The target is a dTTP/UTP pyrophosphatase from Eubacteriales, an enzyme that hydrolyses nucleoside triphosphates. The site is a largely helical patch of its surface, with adjoining loops.

Target sequence: MEIVLASASPRRKELLSLITEHFTVCPADADETLRDAPLSEEVTRLSRLKAEAVQAQHPNAVCIGSDTMVTIDGLRLGKPKDAGEAASMLRRLRGRTHEVLTGLAVLTPDGGAHTLHTCTRVTFRDFAEDELAAYLATGEPLDKAGAYGIQGHGALLIKGIEGDYYSVMGLPVAPLYTILRDIHAV

The starting design is a 70-residue minibinder: SMSKKELIKLAIRLLILTAAAKGQRLSRRFIRHQEKGQRGLSKDDIREVIRILRPALPEAEREAIRRANQ

In silico complex, binder last:
Amino acid sequence: MEIVLASASPRRKELLSLITEHFTVCPADADETLRDAPLSEEVTRLSRLKAEAVQAQHPNAVCIGSDTMVTIDGLRLGKPKDAGEAASMLRRLRGRTHEVLTGLAVLTPDGGAHTLHTCTRVTFRDFAEDELAAYLATGEPLDKAGAYGIQGHGALLIKGIEGDYYSVMGLPVAPLYTILRDIHAV
Amino acid sequence: SMSKKELIKLAIRLLILTAAAKGQRLSRRFIRHQEKGQRGLSKDDIREVIRILRPALPEAEREAIRRANQ
Repeated sequence: MEIVLASASPRRKELLSLITEHFTVCPADADETLRDAPLSEEVTRLSRLKAEAVQAQHPNAVCIGSDTMVTIDGLRLGKPKDAGEAASMLRRLRGRTHEVLTGLAVLTPDGGAHTLHTCTRVTFRDFAEDELAAYLATGEPLDKAGAYGIQGHGALLIKGIEGDYYSVMGLPVAPLYTILRDIHAV
Repeated sequence: SMSKKELIKLAIRLLILTAAAKGQRLSRRFIRHQEKGQRGLSKDDIREVIRILRPALPEAEREAIRRANQ
């Protein structure tokens, strides 16, 4: 059975590779504008929207969509435009616990859909300004929601997590594997 | 005004000085990673790194940095 990953994310590609070596990457071009709804619903909706956009081009494939939101105070932190905005985001996260929401959608050729979301709590150390500057200098913050990644040098700023590390990286691997097994795609 | 290479060198020097002021030494691996990362940043982003580091230094060193960023 053909499997298509509706994401250009190198991290999601790497994570899906733990489950199967046989899949196609097809970046989704979907409208990611948020509606006035809970972010847990929105992250699931966007995951499904990405998979649906790819399914139109791959009608006989299992299509996997995902979306990841760094949230604090009920608001989504997107990708920073520059180091100044990255610093502002990281100072907002500093010394606090925030939630990372990750949506998952698996669409089957017969019109079936399997959707879920995860919520992982991430706690930042009360890191100093020189640590902030050092992290910005890596360049890692600029292409990541919330101006950080847990896998890279952002690990030095993080006190701990409660939840799923792989969801924070961008893909809830164990739930995805379970779904793919249950539908006999892997 | 400073070239990107000069800004990177200044930012690295500031990271080293700031760590030393706290009694810490940065490893060569860490410094190489910082240098590599900054090559992917704009000059304005590197200036932001420098701006954040300035207050962590003794006043004489802060003044030298202000002059270098003009």

All structures and binding effects here come from computation, and none is a laboratory measurement. Each design mutates the current lead, meaning the best binder so far, which at first is the starting design.

## Gln38Phe

Should Gln38Phe be considered a gain-of-binding mutation? No, it is predicted to lose binding. In the binder's second helix, either residue lies against target Ala137 and keeps a backbone-to-backbone hydrogen bond with it. Binder Val49, however, loses touch with target Leu136 and Ala137, so the ring may disturb neighbouring packing while adding no new partner.

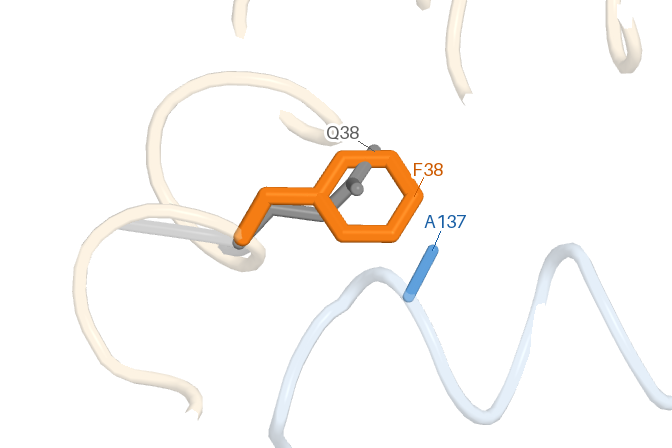
Gln38Phe beside target Ala137, with the old side chain in gray, the new one in orange and target residues in blue. Here and below, any dashes link polar atoms that lie close in one sampled model; a bond that most other predictions lack is treated as absent in the text.

## Gln38Asn + Val49Ser

How does Gln38Asn + Val49Ser affect binding strength? Predicted strength falls sharply, and the binder has no reliable placement. In the lead, Val49 on the third helix rests against target Ala133, Leu136 and Ala137. Small, polar serine probably suits that nonpolar surface badly, though the shorter side chain at binder position 38 may share the blame.

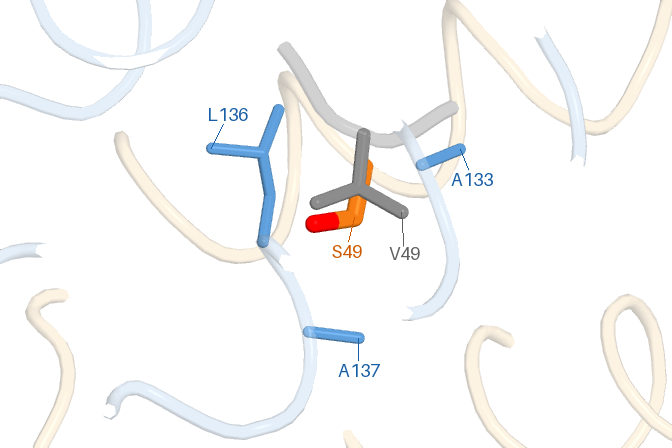
Val49Ser with target Ala133, Leu136 and Ala137.

## Phe30Trp + Val49Glu

Is binding enhanced by Phe30Trp + Val49Glu? No, it is greatly diminished in the prediction, and the binder sits differently. Phe30, on the second helix, only grazed target Ala134, whereas Trp30 contacts target Arg92 and Arg96 and hydrogen-bonds to the backbone of Arg91 and Arg92. Binder Glu49 meets target Leu75 and forms a salt bridge with Arg92. A charge may be unwelcome on valine's old nonpolar patch, but neither mutation is tested alone.

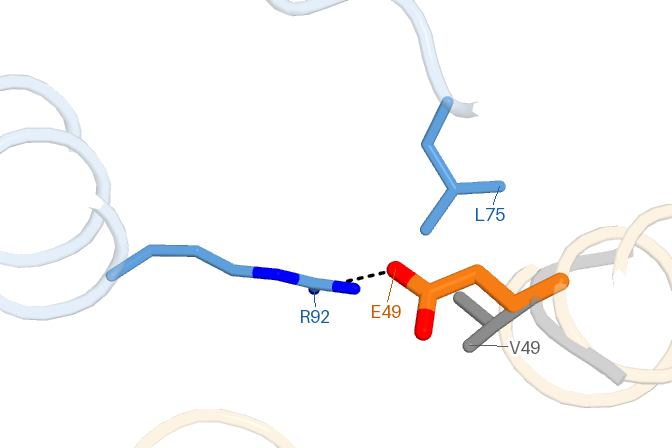
Val49Glu with target Leu75 and Arg92, the earlier binder overlaid on this design's pose.

## Glu48Ser + Ile52Val

How does Glu48Ser + Ile52Val bind compared with the current lead? It is expected to bind far more weakly. Both mutations shorten side chains on the third helix. Ser48 keeps target Ala83 but loses Gly84, while Val52 keeps target Glu129 and Ala133 and adds Leu132. Elsewhere, binder His33 parts from target Thr138, and binder Leu41 from target Leu142, suggesting that the pair subtly alters how the binder rests.

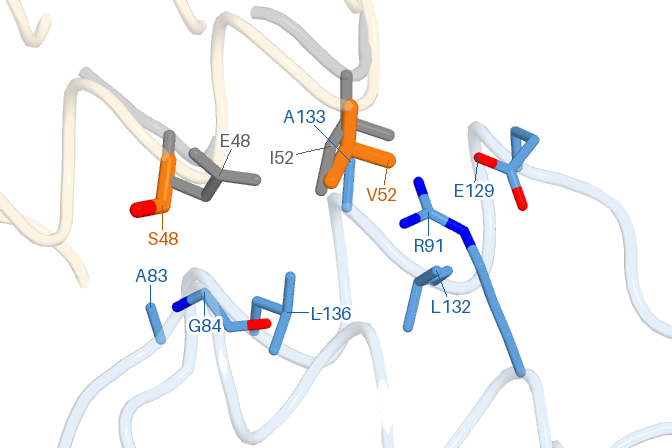
Glu48Ser + Ile52Val with target residues including Ala83, Gly84, Glu129, Leu132 and Ala133.

## Leu53Phe

Does Leu53Phe raise affinity, lower it or leave it alone? It lowers computed affinity by a wide margin. On the third helix, phenylalanine touches the same target residues as leucine, Asp130 and Ala133, but Leu15 on the binder's first helix loses target Ala134. The ring may be too bulky here, although the contacts hardly account for so large a drop.

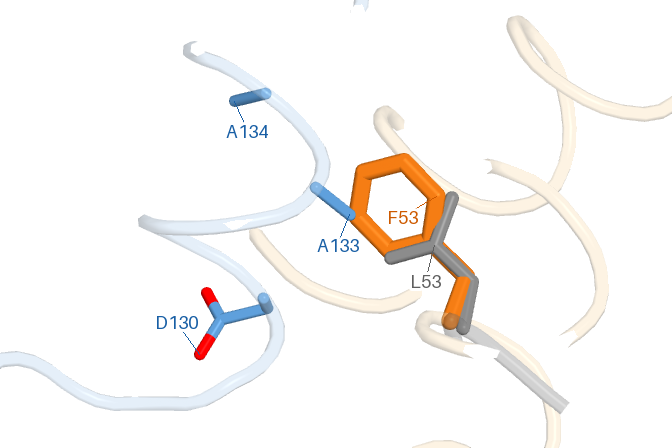
Leu53Phe with target Asp130, Ala133 and Ala134.

## Lys22Tyr + Gln34Phe

Is Lys22Tyr + Gln34Phe a better binder than the current lead? No, it is predicted to be much poorer, with no dependable binding position. In the lead, Lys22 on the first helix forms a salt bridge with target Asp130, and Gln34 on the second hydrogen-bonds to the backbone of target Ala134. Tyrosine lacks the charge and phenylalanine the hydrogen-bonding group, and both add bulk, so either could be responsible.

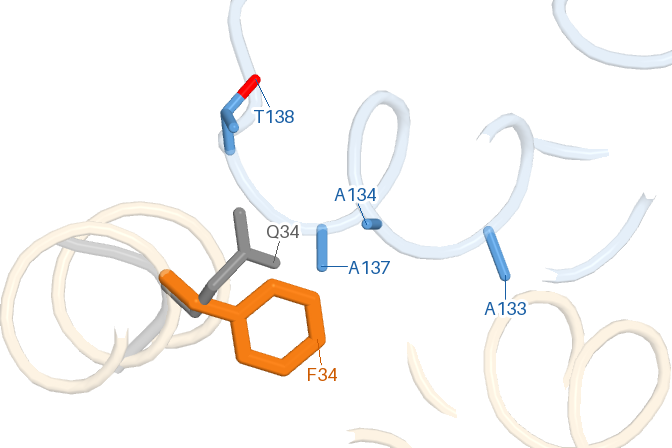
Gln34Phe overlaid on the lead's pose, with target Ala133, Ala134, Ala137 and Thr138.

## Asp45Tyr

Does Asp45Tyr gain binding? No, the prediction is a large loss. Asp45, on the third helix, nestles against target Asp82 and Ala83 and hydrogen-bonds to the Ala83 backbone. Tyrosine still touches Ala83 but reaches toward target Leu136 and Leu142, bonding to the Leu136 backbone instead. Binder Gln38 loses its backbone bond to target Ala137, and other contacts shift, as though the long side chain displaces its neighbours.

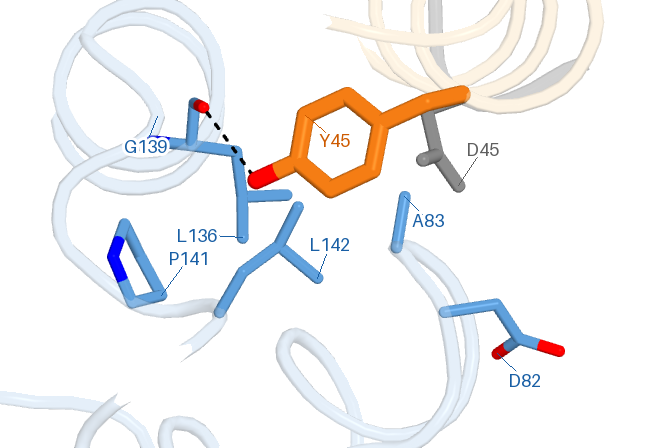
Asp45Tyr with target residues including Asp82, Ala83, Leu136 and Leu142.

## Phe30Gln + Val49Thr

What does Phe30Gln + Val49Thr do to binding strength? Modelled strength drops steeply, and no trustworthy arrangement emerges. Threonine is about valine's size but would bring a hydroxyl to the nonpolar target patch of Ala133, Leu136 and Ala137. That is a plausible cost, though losing the ring at binder position 30 could matter too.

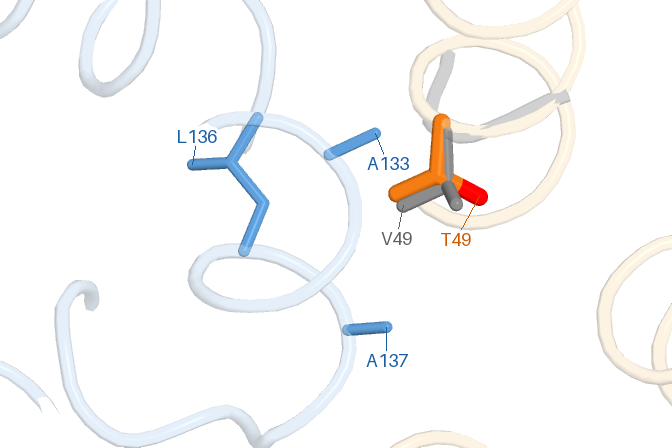
Val49Thr with target Ala133, Leu136 and Ala137.

## Val49Tyr

Does Val49Tyr enhance binding? No, predicted binding is severely diminished, and the binder's position becomes uncertain. Here the change at binder position 49 stands alone. Tyrosine is both larger and more polar than valine, and together with the serine, glutamate and threonine designs it suggests that the surface around target Ala133, Leu136 and Ala137 needs a compact, nonpolar partner.

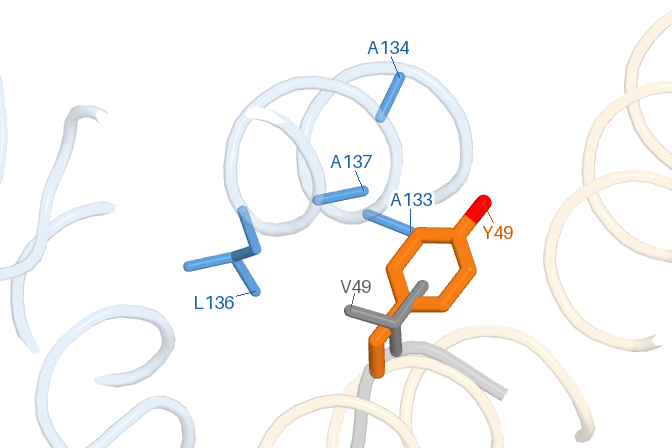
Val49Tyr with target Ala133, Ala134, Leu136 and Ala137.

## His33Tyr

How tightly does His33Tyr bind relative to the current lead? It is predicted to bind more tightly. His33, on the second helix, touches target Thr138 and His153 and hydrogen-bonds to His153. Tyrosine keeps both neighbours and extends to target Glu140, which becomes its hydrogen-bond partner. A hydroxyl is a good donor to a carboxylate, and the longer reach probably helps. This design becomes the current lead.

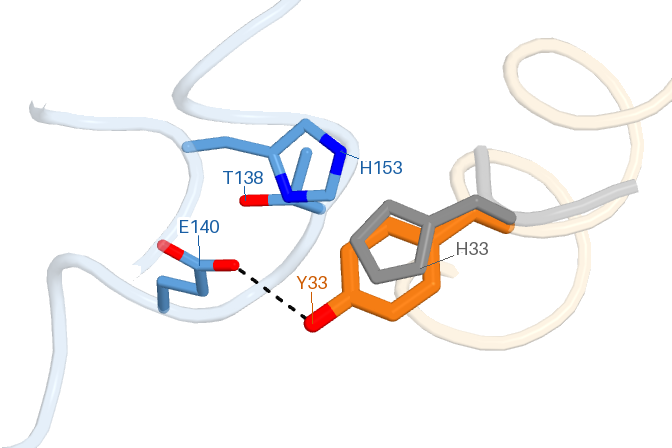
His33Tyr with target Thr138, Glu140 and His153.

## Asp45Ile

Is Asp45Ile affinity-enhancing, affinity-reducing or neutral? It is computed to be strongly affinity-reducing. Isoleucine touches target Ala83 and Leu142 but gives up Asp82 and the bond to the Ala83 backbone. Contacts also rearrange elsewhere, with binder Phe30 leaving target His153 and binder Tyr33 gaining a hydrogen bond to it. Tyrosine at binder position 45 also lost the Ala83 bond, which suggests that this short polar link matters.

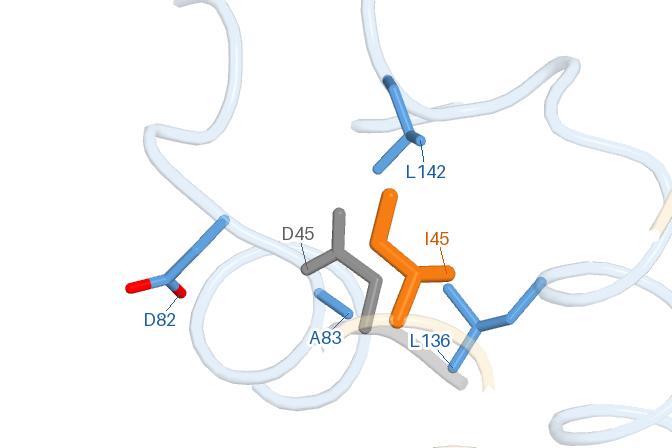
Asp45Ile with target Asp82, Ala83, Leu136 and Leu142.

## Gln34Ile + Leu41Met

Does Gln34Ile + Leu41Met make a better binder than the current lead? Yes, it is predicted to be the better one. Ile34 gives up glutamine's bond to the target Ala134 backbone but lies against Ala137 and Thr138. In the loop after the binder's second helix, Met41 keeps leucine's contact with target Leu142 and adds Ala137 and Gly139. Broader nonpolar coverage seems to outweigh both that lost bond and the loss of binder Gln38's backbone bond to target Ala137. Neither mutation can be credited alone, and both join Tyr33 in the new lead.

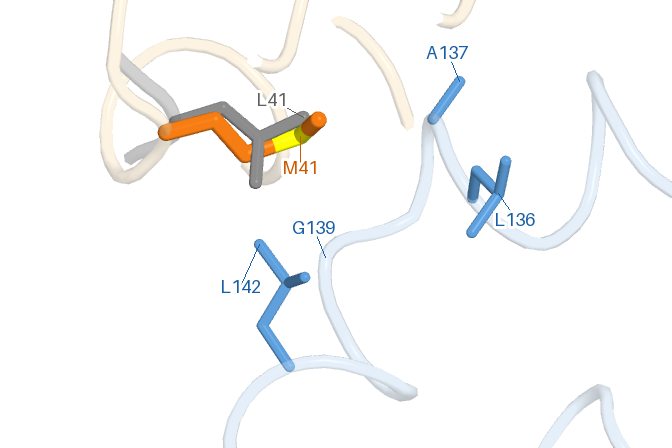
Leu41Met with target Leu136, Ala137, Gly139 and Leu142.

## Gln38Phe + Ile52Phe

Is Gln38Phe + Ile52Phe a gain-of-binding combination? No, it is expected to lose a great deal of binding. Phe38 still touches only target Ala137, while Phe52 abandons target Glu129 and Ala133 for Ala87 and Leu136. Binder Met41 loses target Ala137 and Gly139, and binder Val49 loses target Leu136. The rings probably crowd the centre of the interface, and Gln38Phe was already unfavourable by itself in the starting design.

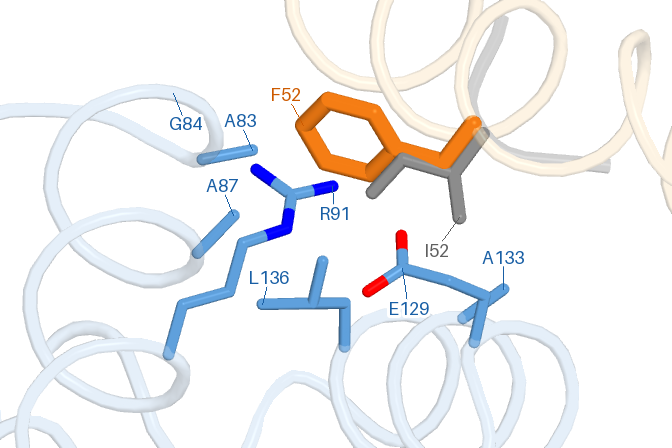
Ile52Phe with target residues including Ala87, Glu129, Ala133 and Leu136.

## Phe30Leu + Tyr33Phe

What is the impact of Phe30Leu + Tyr33Phe on binding strength? Predicted strength decreases. In the current lead, Phe30 lies against target Ala134, Thr138 and His153, whereas leucine merely brushes His153. Phe33 keeps tyrosine's neighbours but has no hydroxyl to bond with target Glu140, and binder Ile34 loses target Thr138. Both the reduced packing and the missing bond could contribute.

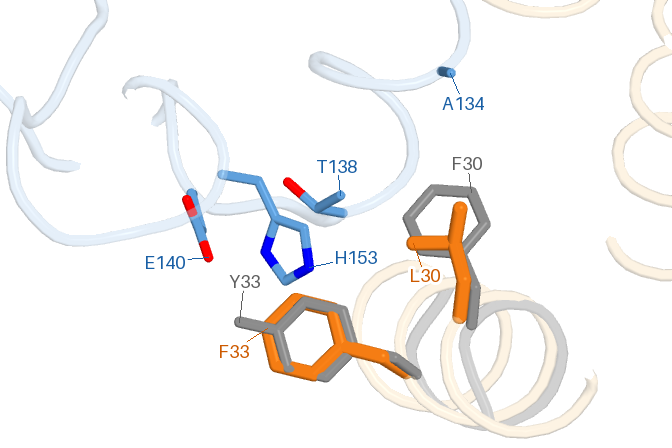
Phe30Leu + Tyr33Phe with target Ala134, Thr138, Glu140 and His153.

## Leu53Pro

Is binding improved by Leu53Pro? No, modelled binding is much diminished, and the complex cannot be placed with confidence. Proline removes the leucine side chain that covered target Asp130 and Ala133. It also lacks a backbone amide hydrogen, so it may distort the binder's third helix.

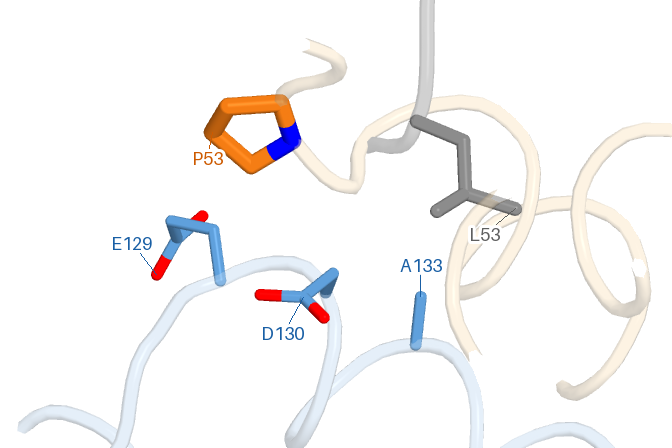
Leu53Pro overlaid on the lead's pose, with target Glu129, Asp130 and Ala133.

## Ile34Tyr + Gly37Asp

How does Ile34Tyr + Gly37Asp compare with the current lead? It is predicted to bind far more weakly, with no convincing fit. In the lead's second helix, Ile34 meets target Ala137 and Thr138, and Gly37 skims target Ala137, Thr138 and Gly139. A large ring and a new charged side chain may not fit so close to the target, though their effects cannot be separated.

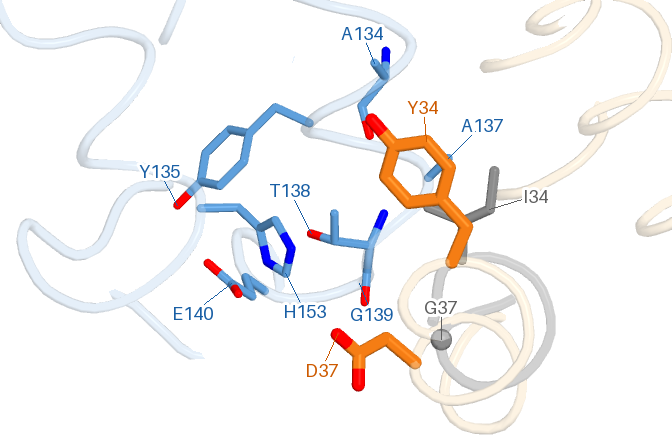
Ile34Tyr + Gly37Asp with target residues including Ala137, Thr138, Gly139 and Glu140.

## Phe30Tyr

Does Phe30Tyr enhance affinity, reduce it or neither? It is about neutral in the prediction. Tyrosine keeps target Ala134 and His153 and trades Thr138 for Leu156, while binder Ile34 trades target Thr138 for Ala134. These exchanges appear to balance, so the lead keeps Phe30.

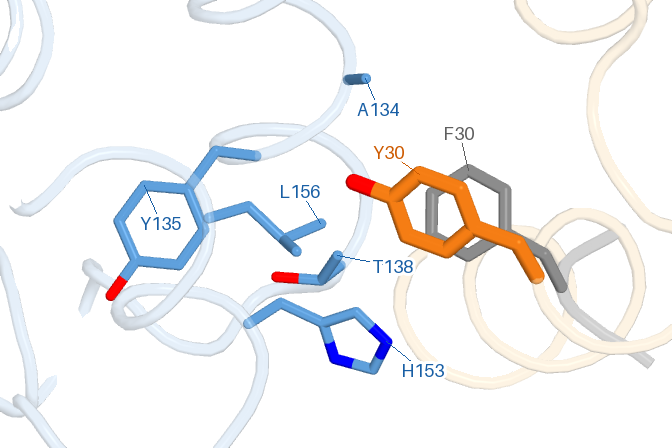
Phe30Tyr with target residues including Ala134, Thr138, His153 and Leu156.

## What the target asks of a binder

The best design overall carries His33Tyr + Gln34Ile + Leu41Met. It is predicted to bind far better than the starting design, with a confidently modelled interface.

Its sequence is: SMSKKELIKLAIRLLILTAAAKGQRLSRRFIRYIEKGQRGMSKDDIREVIRILRPALPEAEREAIRRANQ

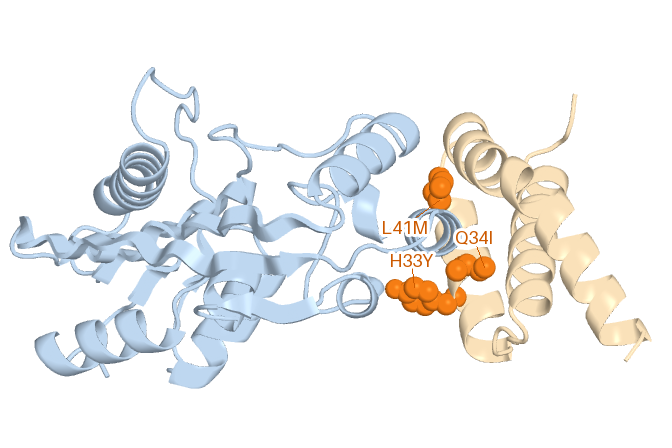
The final complex, with the target in pale blue, the binder in pale orange and side chains that differ from the start as orange spheres.

The predictions favour close nonpolar packing along the target helix bearing Ala133, Ala134, Leu136 and Ala137. Binder Val49 is central, flanked by Ile52, Leu53 and Leu15, and the pair Ile34 and Met41 extends the coverage toward target Thr138, Gly139 and Leu142. Alanine-rich surfaces offer little depth, which may explain why aliphatic side chains and flexible methionine suit this one.

Around that centre, the predictions favour a short polar Asp45 bonded to the target Ala83 backbone and Tyr33 bonded to target Glu140. The best design also keeps Glu48 against target Ala83 and Gly84, and the salt bridge from Lys22 to target Asp130, though neither is tested alone. Binder position 30, near target His153, takes phenylalanine or tyrosine about equally well.

The predictions argue against large rings at binder positions 38, 45, 49 and 53, against isoleucine at 45 and against proline at 53. On the weaker evidence of paired mutations, they also discourage rings at 34 and 52, polar or charged side chains at 49, aspartate in place of Gly37, and shortening 48 and 52 together.